The target is a phage associated protein from Neisseria.

Target sequence: MNIIEKQALKFILKHTQETHQQEMSDYVQTHWARYRAGEINLQEAKTLAKQARPMLKPESVAELTEFVKKWSKRLNFK

Starting minibinder sequence: SDEDVEEIEEMMEKAKKIKKKIKESGDYSKEELRELANILSLLIILFILVSPDFDEPDGEEEAEELEKLMKAVKKIADYIKKMN

Modelled complex:
Amino acid sequence: MNIIEKQALKFILKHTQETHQQEMSDYVQTHWARYRAGEINLQEAKTLAKQARPMLKPESVAELTEFVKKWSKRLNFK
Amino acid sequence: SDEDVEEIEEMMEKAKKIKKKIKESGDYSKEELRELANILSLLIILFILVSPDFDEPDGEEEAEELEKLMKAVKKIADYIKKMN
């Protein structure tokens, strides 16, 4: 597991409910390489969201949403 | 805490610098592409985790943005393969 993946996982787990730590960790590690290779399509992303989003701390969703909006705009992929 | 957020934001700033370097000069290393792909993978995962509802009528815009990010990562992954 590379340094960026380790830091990303640590960040994700910080925002994950205590009761779902191992499940979220397994989930991220299972799919990381597929995300990086561009092998996950939109339909799979919808399915993964339904499985993983309930594991987040409810108080973290708004903060992470603002983070994603900020950096999606700043990086501006077309 | 705040230190963890700063670490992740510095990571995102690095991705922005790499993207700018590629766009403006076309001069980049395989290592820089790997870093960019990994950083964007984090952004994609976060996007997926926080997206309220791709099935809702107003979720189409978010789905389109996510798809653009996913296509960008695939393009980078393809470039890395060609460099081997």

The structures and binding effects described here, however plausible, are computed predictions and have not been measured.

## Round 1: Asn38→Asp + Ser41→Thr

In the binder's second helix, Asn38 hydrogen-bonds to the target's Asn2, Trp32 and Arg36, while Ser41 touches Trp32 and bonds to the Arg36 backbone. The edits are expected to help, and this design becomes the incumbent. Asp38 keeps the bonds to Asn2 and Trp32 and forms a salt bridge with Arg36; Thr41 stays against Trp32 without the backbone bond. Charge pairing may contribute, but neither edit is tested alone.

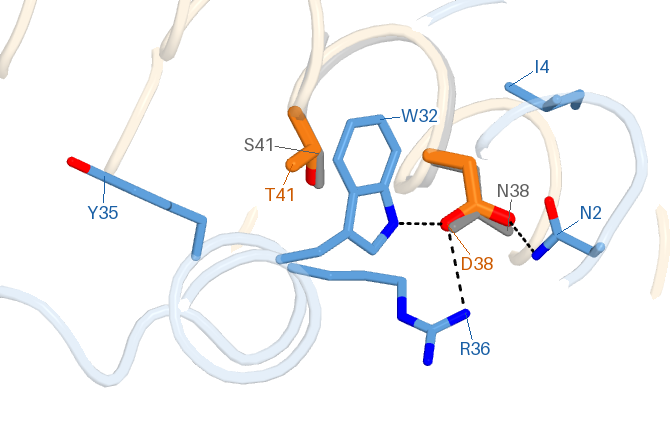
Asn38→Asp + Ser41→Thr, with old side chains gray, new ones orange, and target Asn2, Ile4, Trp32, Tyr35 and Arg36 blue. The close-ups each come from a single predicted structure, whose polar contacts are dashed; the description keeps to bonds found in a majority of the models.

## Round 2: Glu9→Gln + Ala72→Gly

Glu9, in the binder's first helix, pairs with target Lys70 and hydrogen-bonds to Trp71; Ala72, in the third, rests on target Phe77. Predicted binding is about the same, so the incumbent stays. Both replacements only graze the target, a loss that new contacts around its Leu75 may offset.

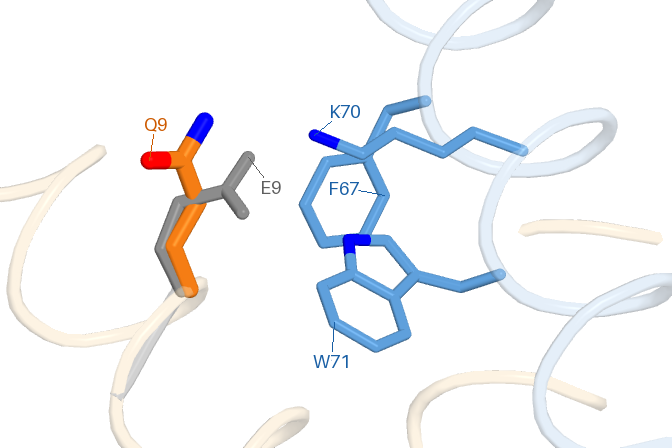
Glu9→Gln beside target Phe67, Lys70 and Trp71.

## Round 3: Lys16→Arg + Lys19→Leu + Glu35→Leu

Both first-helix lysines touch target Leu75, with Lys19 also bonding to its backbone, and second-helix Glu35 lies against target Ile4. The edits are expected to make little difference and are dropped. Arg16 reaches target Trp71 but remains near the like-charged Arg74. The leucines preserve the earlier packing, which suggests that charge is dispensable at positions 19 and 35.

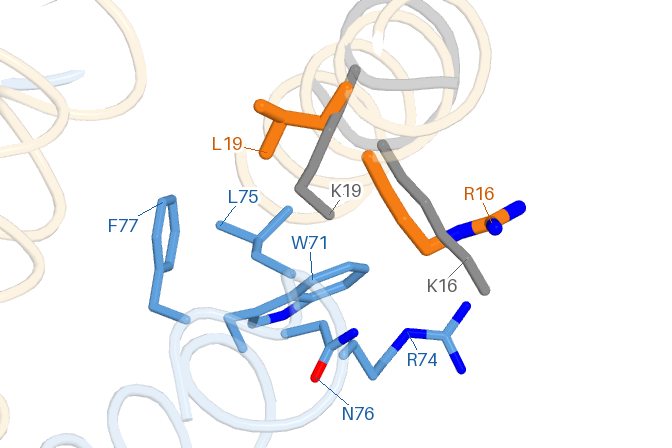
Lys16→Arg + Lys19→Leu near target Trp71, Arg74, Leu75 and Phe77.

## Round 4: Asp38→Met + Asp55→Asn + Lys68→Arg

Binder Asp38 bonds to the target's Asn2, Trp32 and Arg36, loop residue Asp55 touches target Lys50, and third-helix Lys68 touches target Lys78. The variant is a poorer predicted binder. Met38 packs near the target's N-terminus without polar bonds, Asn55 has little contact, and Arg68 keeps its partner. Losing the polar network at position 38 is a likely cause, though the loop edit may contribute.

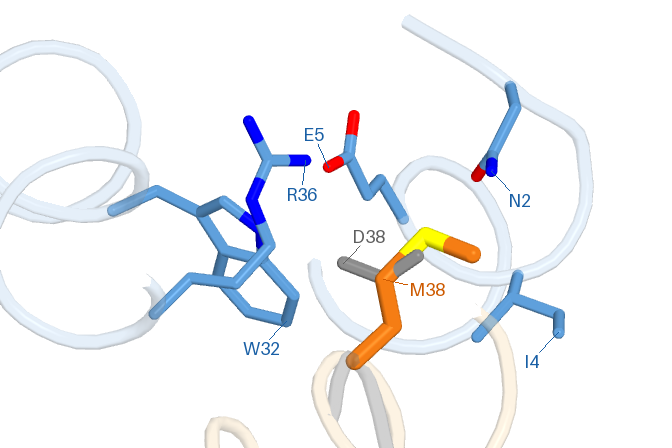
Asp38→Met among target Asn2, Ile4, Glu5, Trp32 and Arg36.

## Round 5: Ile8→Thr + Ile48→Gly + Phe54→Leu

First-helix Ile8 sits against target Phe11 and Phe67. Ile48, late in the second helix, meets target Tyr35, Ala45 and Ala49, and loop residue Phe54 meets target Leu42 and Lys46. The result is a better predicted binder and the new incumbent.

Thr8 keeps its aromatic partners, while the backbones of Gly48 and Leu54 now hydrogen-bond to target Arg53 and Lys46, respectively. Smaller side chains may let the helix end and loop settle closer to the target, although the edits' shares cannot be separated.

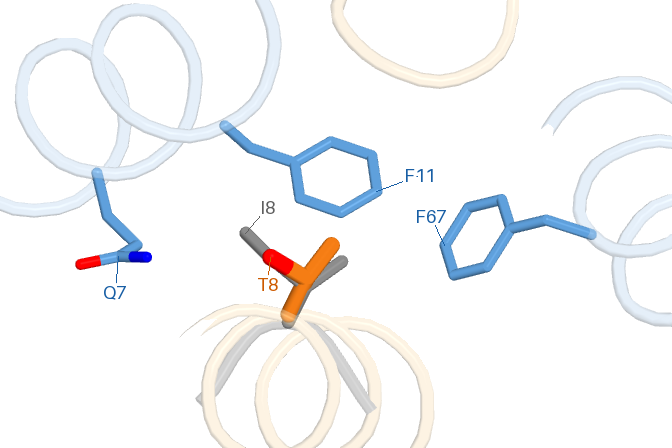
Ile8→Thr beside target Gln7, Phe11 and Phe67.

## Round 6: Thr8→Ile + Lys19→Leu + Asp38→Asn

Binder Thr8 touches target Phe11 and Phe67, Lys19 bonds to the target backbone at Leu75 and Asn76, and Asp38 pairs with target Arg36. Expected binding hardly changes, and the incumbent stands. Ile8 and Leu19 keep the packing, and Asn38 hydrogen-bonds to Arg36. Neither the threonine nor the salt bridge therefore seems essential here.

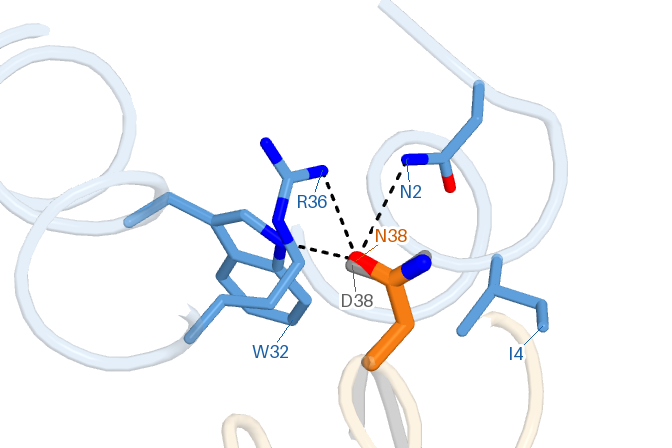
Asp38→Asn among target Asn2, Ile4, Trp32 and Arg36.

## Round 7: Ser1→Asp + Glu9→Asp + Thr41→Trp

The binder's terminal Ser1 brushes target Lys14, Glu9 engages target Phe67, Lys70 and Trp71, and Thr41 lies against target Trp32 and Tyr35. These edits are expected to hurt greatly. Asp9 retains only the Trp71 hydrogen bond. Trp41 keeps its partners, but nearby binder Asp38 loses its bond to Trp32 and binder Ile44 leaves Tyr35, suggesting that the large ring crowds this patch.

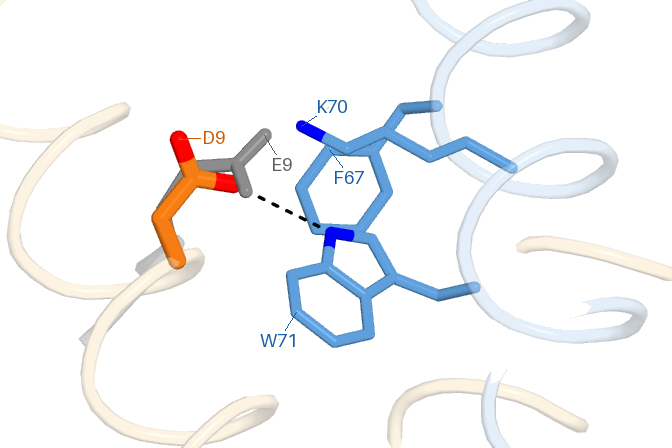
Glu9→Asp beside target Phe67, Lys70 and Trp71.

## Round 8: Lys19→Arg + Asp38→Glu + Lys68→Arg

Binder Lys19 and Lys68 contact the target's C-terminal residues, while Asp38 bonds to its Asn2, Trp32 and Arg36. The variant is a comparable predicted binder and is not adopted. Each replacement preserves its charge and partners. Position 38 apparently accepts a longer acid, even close to target Glu5.

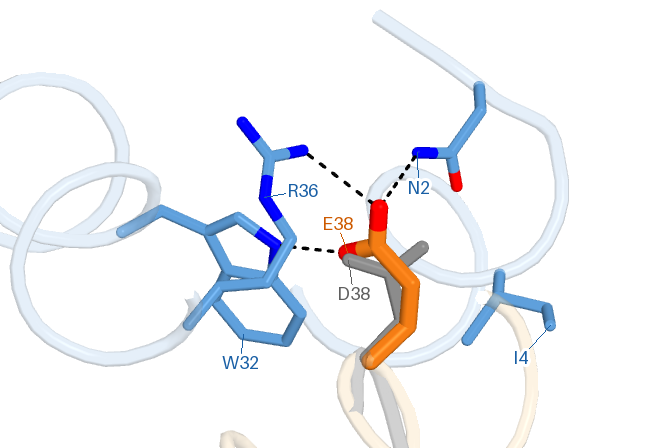
Asp38→Glu among target Asn2, Ile4, Trp32 and Arg36.

## Round 9: Asp55→Glu + Lys68→Ile + Leu69→Phe

Binder Asp55 forms a salt bridge with target Lys46. In the third helix, Lys68 touches target Lys78, and Leu69 skims target Ser72 and Phe77. This is a far poorer predicted binder. Glu55 switches to target Lys50, Ile68 and Phe69 press against Phe77, and the binder shifts, breaking the salt bridge from its Asp4 to target Lys10. Added bulk at position 69 may drive the displacement.

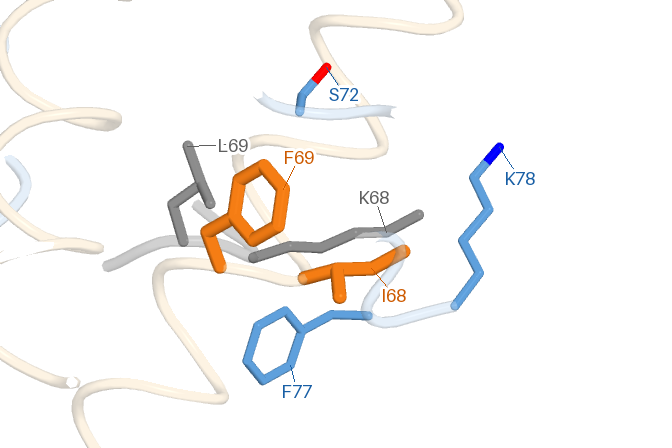
Lys68→Ile + Leu69→Phe near target Ser72, Phe77 and Lys78.

## Round 10: Glu9→Ile + Asp55→Pro + Met70→Ala

Binder Glu9 and Asp55 pair with target Lys70 and Lys46, and third-helix Met70 spans target Ile40, Asn41, Leu42 and Ala45. The combination is expected to hurt. Ile9 makes only glancing contact, Pro55 has no lasting partner, and Ala70 reaches just Ile40. The cost probably reflects lost salt bridges and packing together.

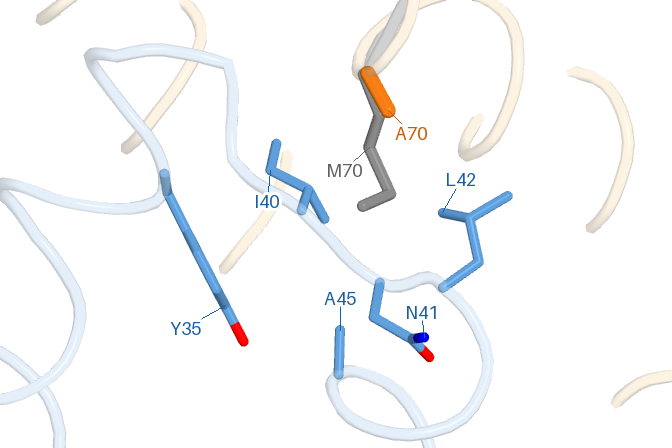
Met70→Ala beside target Tyr35, Ile40, Asn41, Leu42 and Ala45.

## Round 11: Met12→Phe + Glu35→Gln

First-helix Met12 lies on target Phe67 and Trp71, and binder Glu35 on target Ile4. Predicted binding stays level, leaving the incumbent in place. Gln35 keeps its contact, and Phe12 additionally reaches target Leu75 as binder Lys16 leaves it, so the ring may simply redistribute packing.

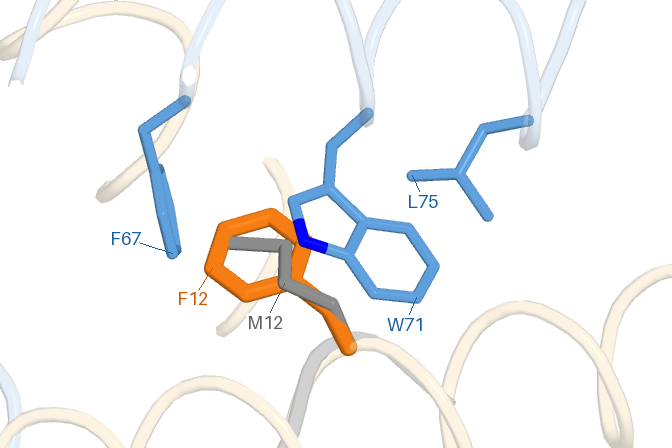
Met12→Phe against target Phe67, Trp71 and Leu75.

## Round 12: Val5→Met + Val73→Thr

First-helix Val5 scarcely reaches target Phe11 and Glu63, while third-helix Val73 touches target Arg36. The edits are expected neither to help nor to hurt, and are set aside. Thr73 keeps its partner, and Met5 settles against target Phe11, Glu63 and Phe67. Binder Glu9 meanwhile loses target Trp71, perhaps cancelling any gain.

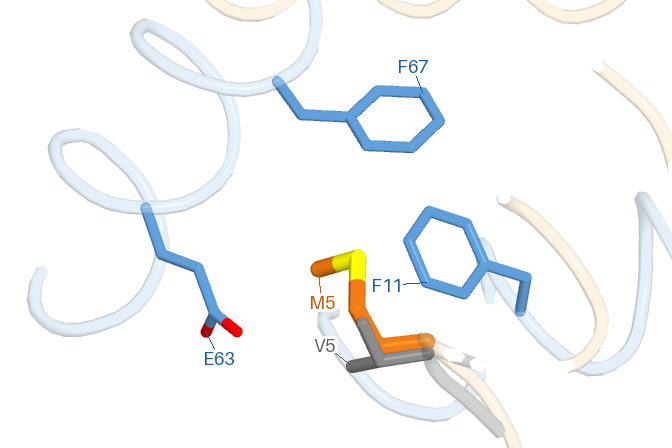
Val5→Met near target Phe11, Glu63 and Phe67.

## Round 13: Ala15→Asp + Leu42→Tyr + Pro52→Met

First-helix Ala15 touches target Leu75, the binder's own Leu42 in the second helix fits against target Ala8 and Ile12, and loop residue Pro52 meets target Arg53. The variant is a much poorer predicted binder. It cannot be placed reliably on the target, so its contacts are unknown. A charge beside Leu75 or an oversized ring in the core could be responsible, as could an altered loop.

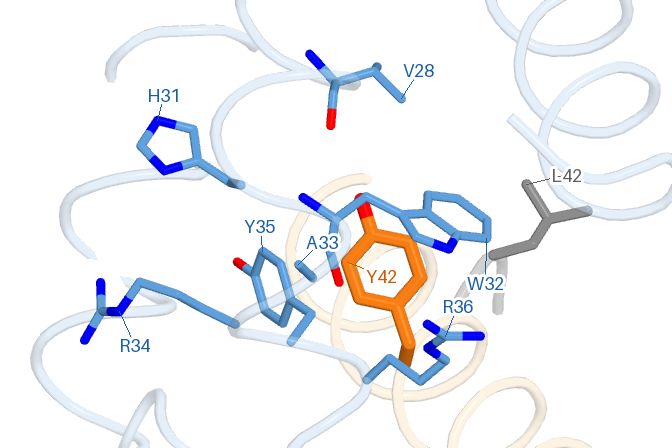
Leu42→Tyr, with the variant laid onto the incumbent's pose, shown with target Val28, His31, Trp32, Tyr35 and Arg36.

## Round 14: Thr41→Ser + Leu43→Tyr + Met70→Leu

In the second helix, Thr41 touches target Trp32 and Tyr35, and Leu43 target Val68 and Trp71; binder Met70 covers the patch around target Ile40. Little change in binding is expected, and the incumbent remains. Ser41 bonds to the target backbone at Arg36, Tyr43 does so at Val68 and Ser72, and Leu70 moves toward Tyr35. The new bonds may only repay the cost of removing water from the hydroxyls.

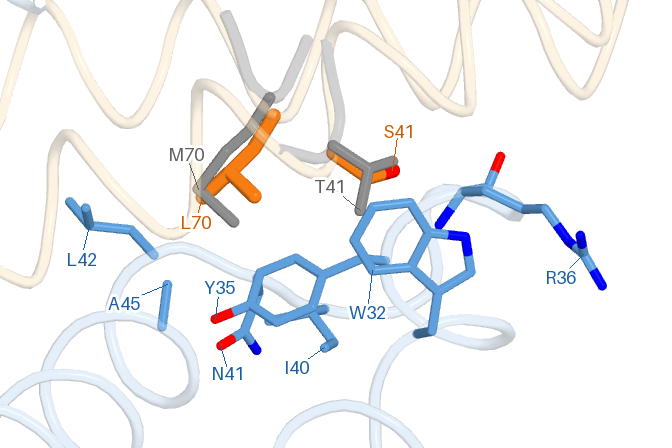
Met70→Leu + Thr41→Ser near target Trp32, Tyr35, Arg36, Ile40 and Leu42.

## Round 15: Met11→Gln + Leu46→Gln + Leu54→Pro

First-helix Met11 touches target Ile4 and Gln7, second-helix Leu46 sits among target Phe11, Leu64 and Phe67, and the binder's Leu54 backbone bonds to target Lys46. The edits are expected to hurt. Gln11 nearly loses contact, Pro54 disengages, and Gln46 lies among target Phe11, Ile12 and Leu64. Placing an amide in nonpolar surroundings is plausibly costly, as is releasing the loop.

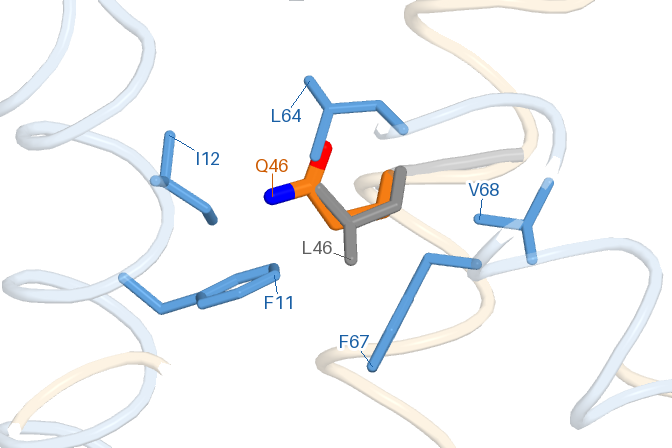
Leu46→Gln among target Phe11, Ile12, Leu64, Phe67 and Val68.

## Round 16: Val5→Leu + Ala15→Phe + Ile45→Ser

Binder Val5 grazes target Phe11, Ala15 touches target Leu75, and second-helix Ile45 rests on target Trp32 and Tyr35. A far poorer predicted binder results. Leu5 reaches target Phe67 and Phe15 stays on Leu75, but Ser45 hardly meets Trp32. Uncovering the aromatic patch is a likely cause, though bulk at position 15 may also disturb the first helix, whose contacts rearrange.

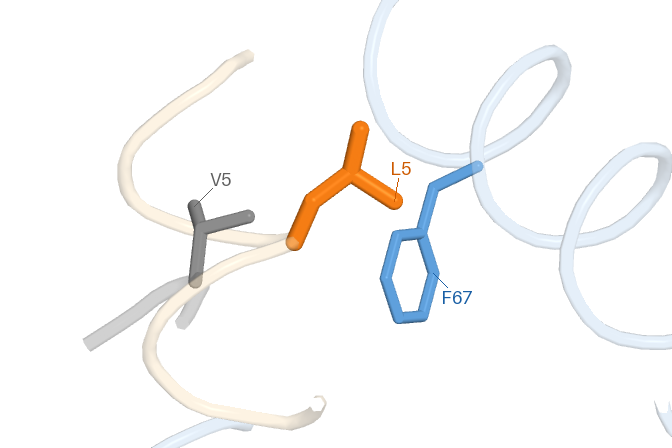
Val5→Leu beside target Phe67, with the incumbent laid onto the new pose.

## Round 17: Leu43→Phe + Met70→Leu

Binder Leu43 contacts target Val68 and Trp71, and Met70 lies over target Ile40, Asn41, Leu42 and Ala45. The pair gives a similar predicted binder and is not kept. Phe43 extends to target Ser72 and Leu75, while Leu70 trades Ile40 and Asn41 for Tyr35. Both sites seem to tolerate other sizeable hydrophobic residues.

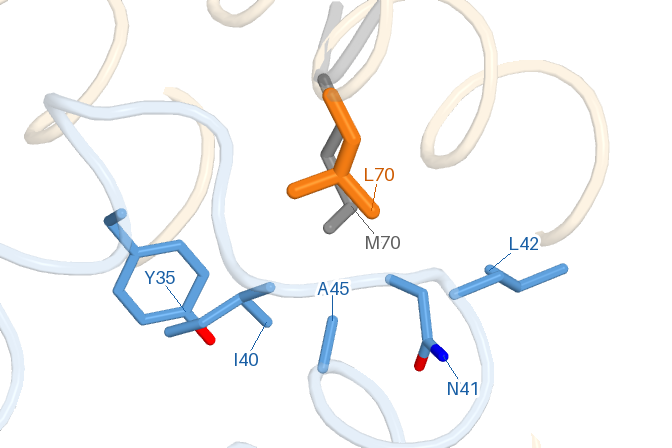
Met70→Leu beside target Tyr35, Ile40, Asn41, Leu42 and Ala45.

## Round 18: Arg34→Glu + Leu43→Phe

Second-helix Arg34 lightly touches target Arg36, and Leu43 again starts against target Val68 and Trp71. Expected binding is essentially unchanged. Glu34 bonds to Arg36 through its backbone without forming a salt bridge. Phe43 again broadens its packing, perhaps offset by losses elsewhere, including the bond from binder Asp38 to target Trp32.

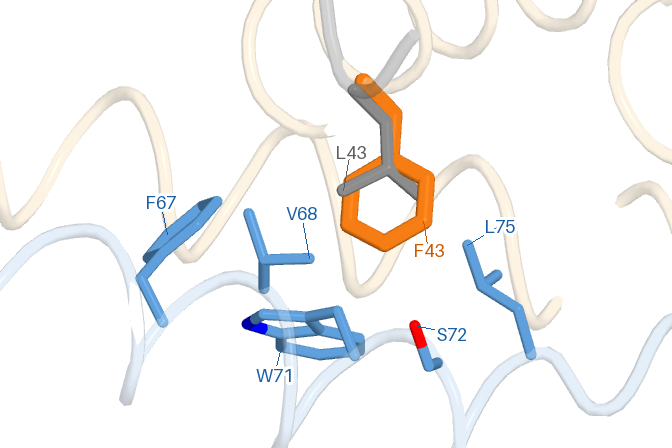
Leu43→Phe among target Phe67, Val68, Trp71, Ser72 and Leu75.

## What the predictions favor

The best design is the incumbent from round 5, a better predicted binder than the start, with a confidently modelled interface. It carries Ile8→Thr + Asn38→Asp + Ser41→Thr + Ile48→Gly + Phe54→Leu.

Final sequence: SDEDVEETEEMMEKAKKIKKKIKESGDYSKEELRELADILTLLIILFGLVSPDLDEPDGEEEAEELEKLMKAVKKIADYIKKMN

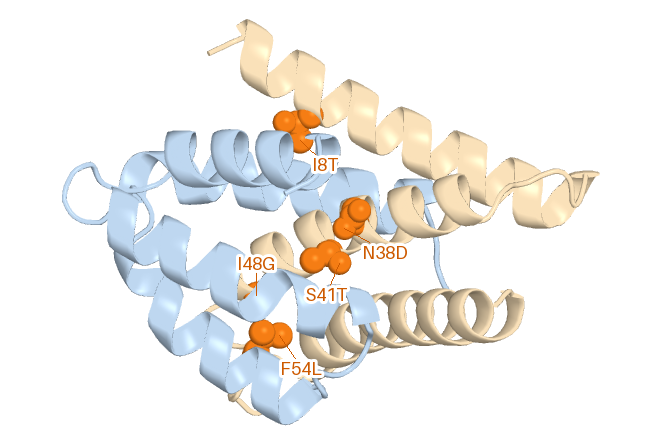
The final complex, with the target pale blue, the binder pale orange and side chains that differ from the start as orange spheres.

Because every round combines edits, preferences at single positions remain inferences. The predictions favor a hydrophobic face on the binder's second helix, with Leu42, Ile45 and Leu46 covering the target's Ala8, Phe11, Ile12, Trp32, Tyr35 and Phe67. Binder position 43 accepts leucine or an aromatic ring. Alongside this face, they favor a hydrogen-bonding Asp, Asn or Glu at position 38 and a small Thr or Ser at 41.

Around that core, the favored binder has Gly48 and Leu54 offering backbone bonds to target Arg53 and Lys46, Asp55 pairing with that lysine, and Met or Leu at position 70. Binder positions 12, 19 and 35 tolerate the substitutions tried, and extra contacts alone do not ensure a predicted gain. The poorer variants argue against polar residues at binder positions 45 and 46, large rings at 41, 42 and 69, charge or bulk at 15, methionine at 38, alanine at 70, and proline at 54 or 55.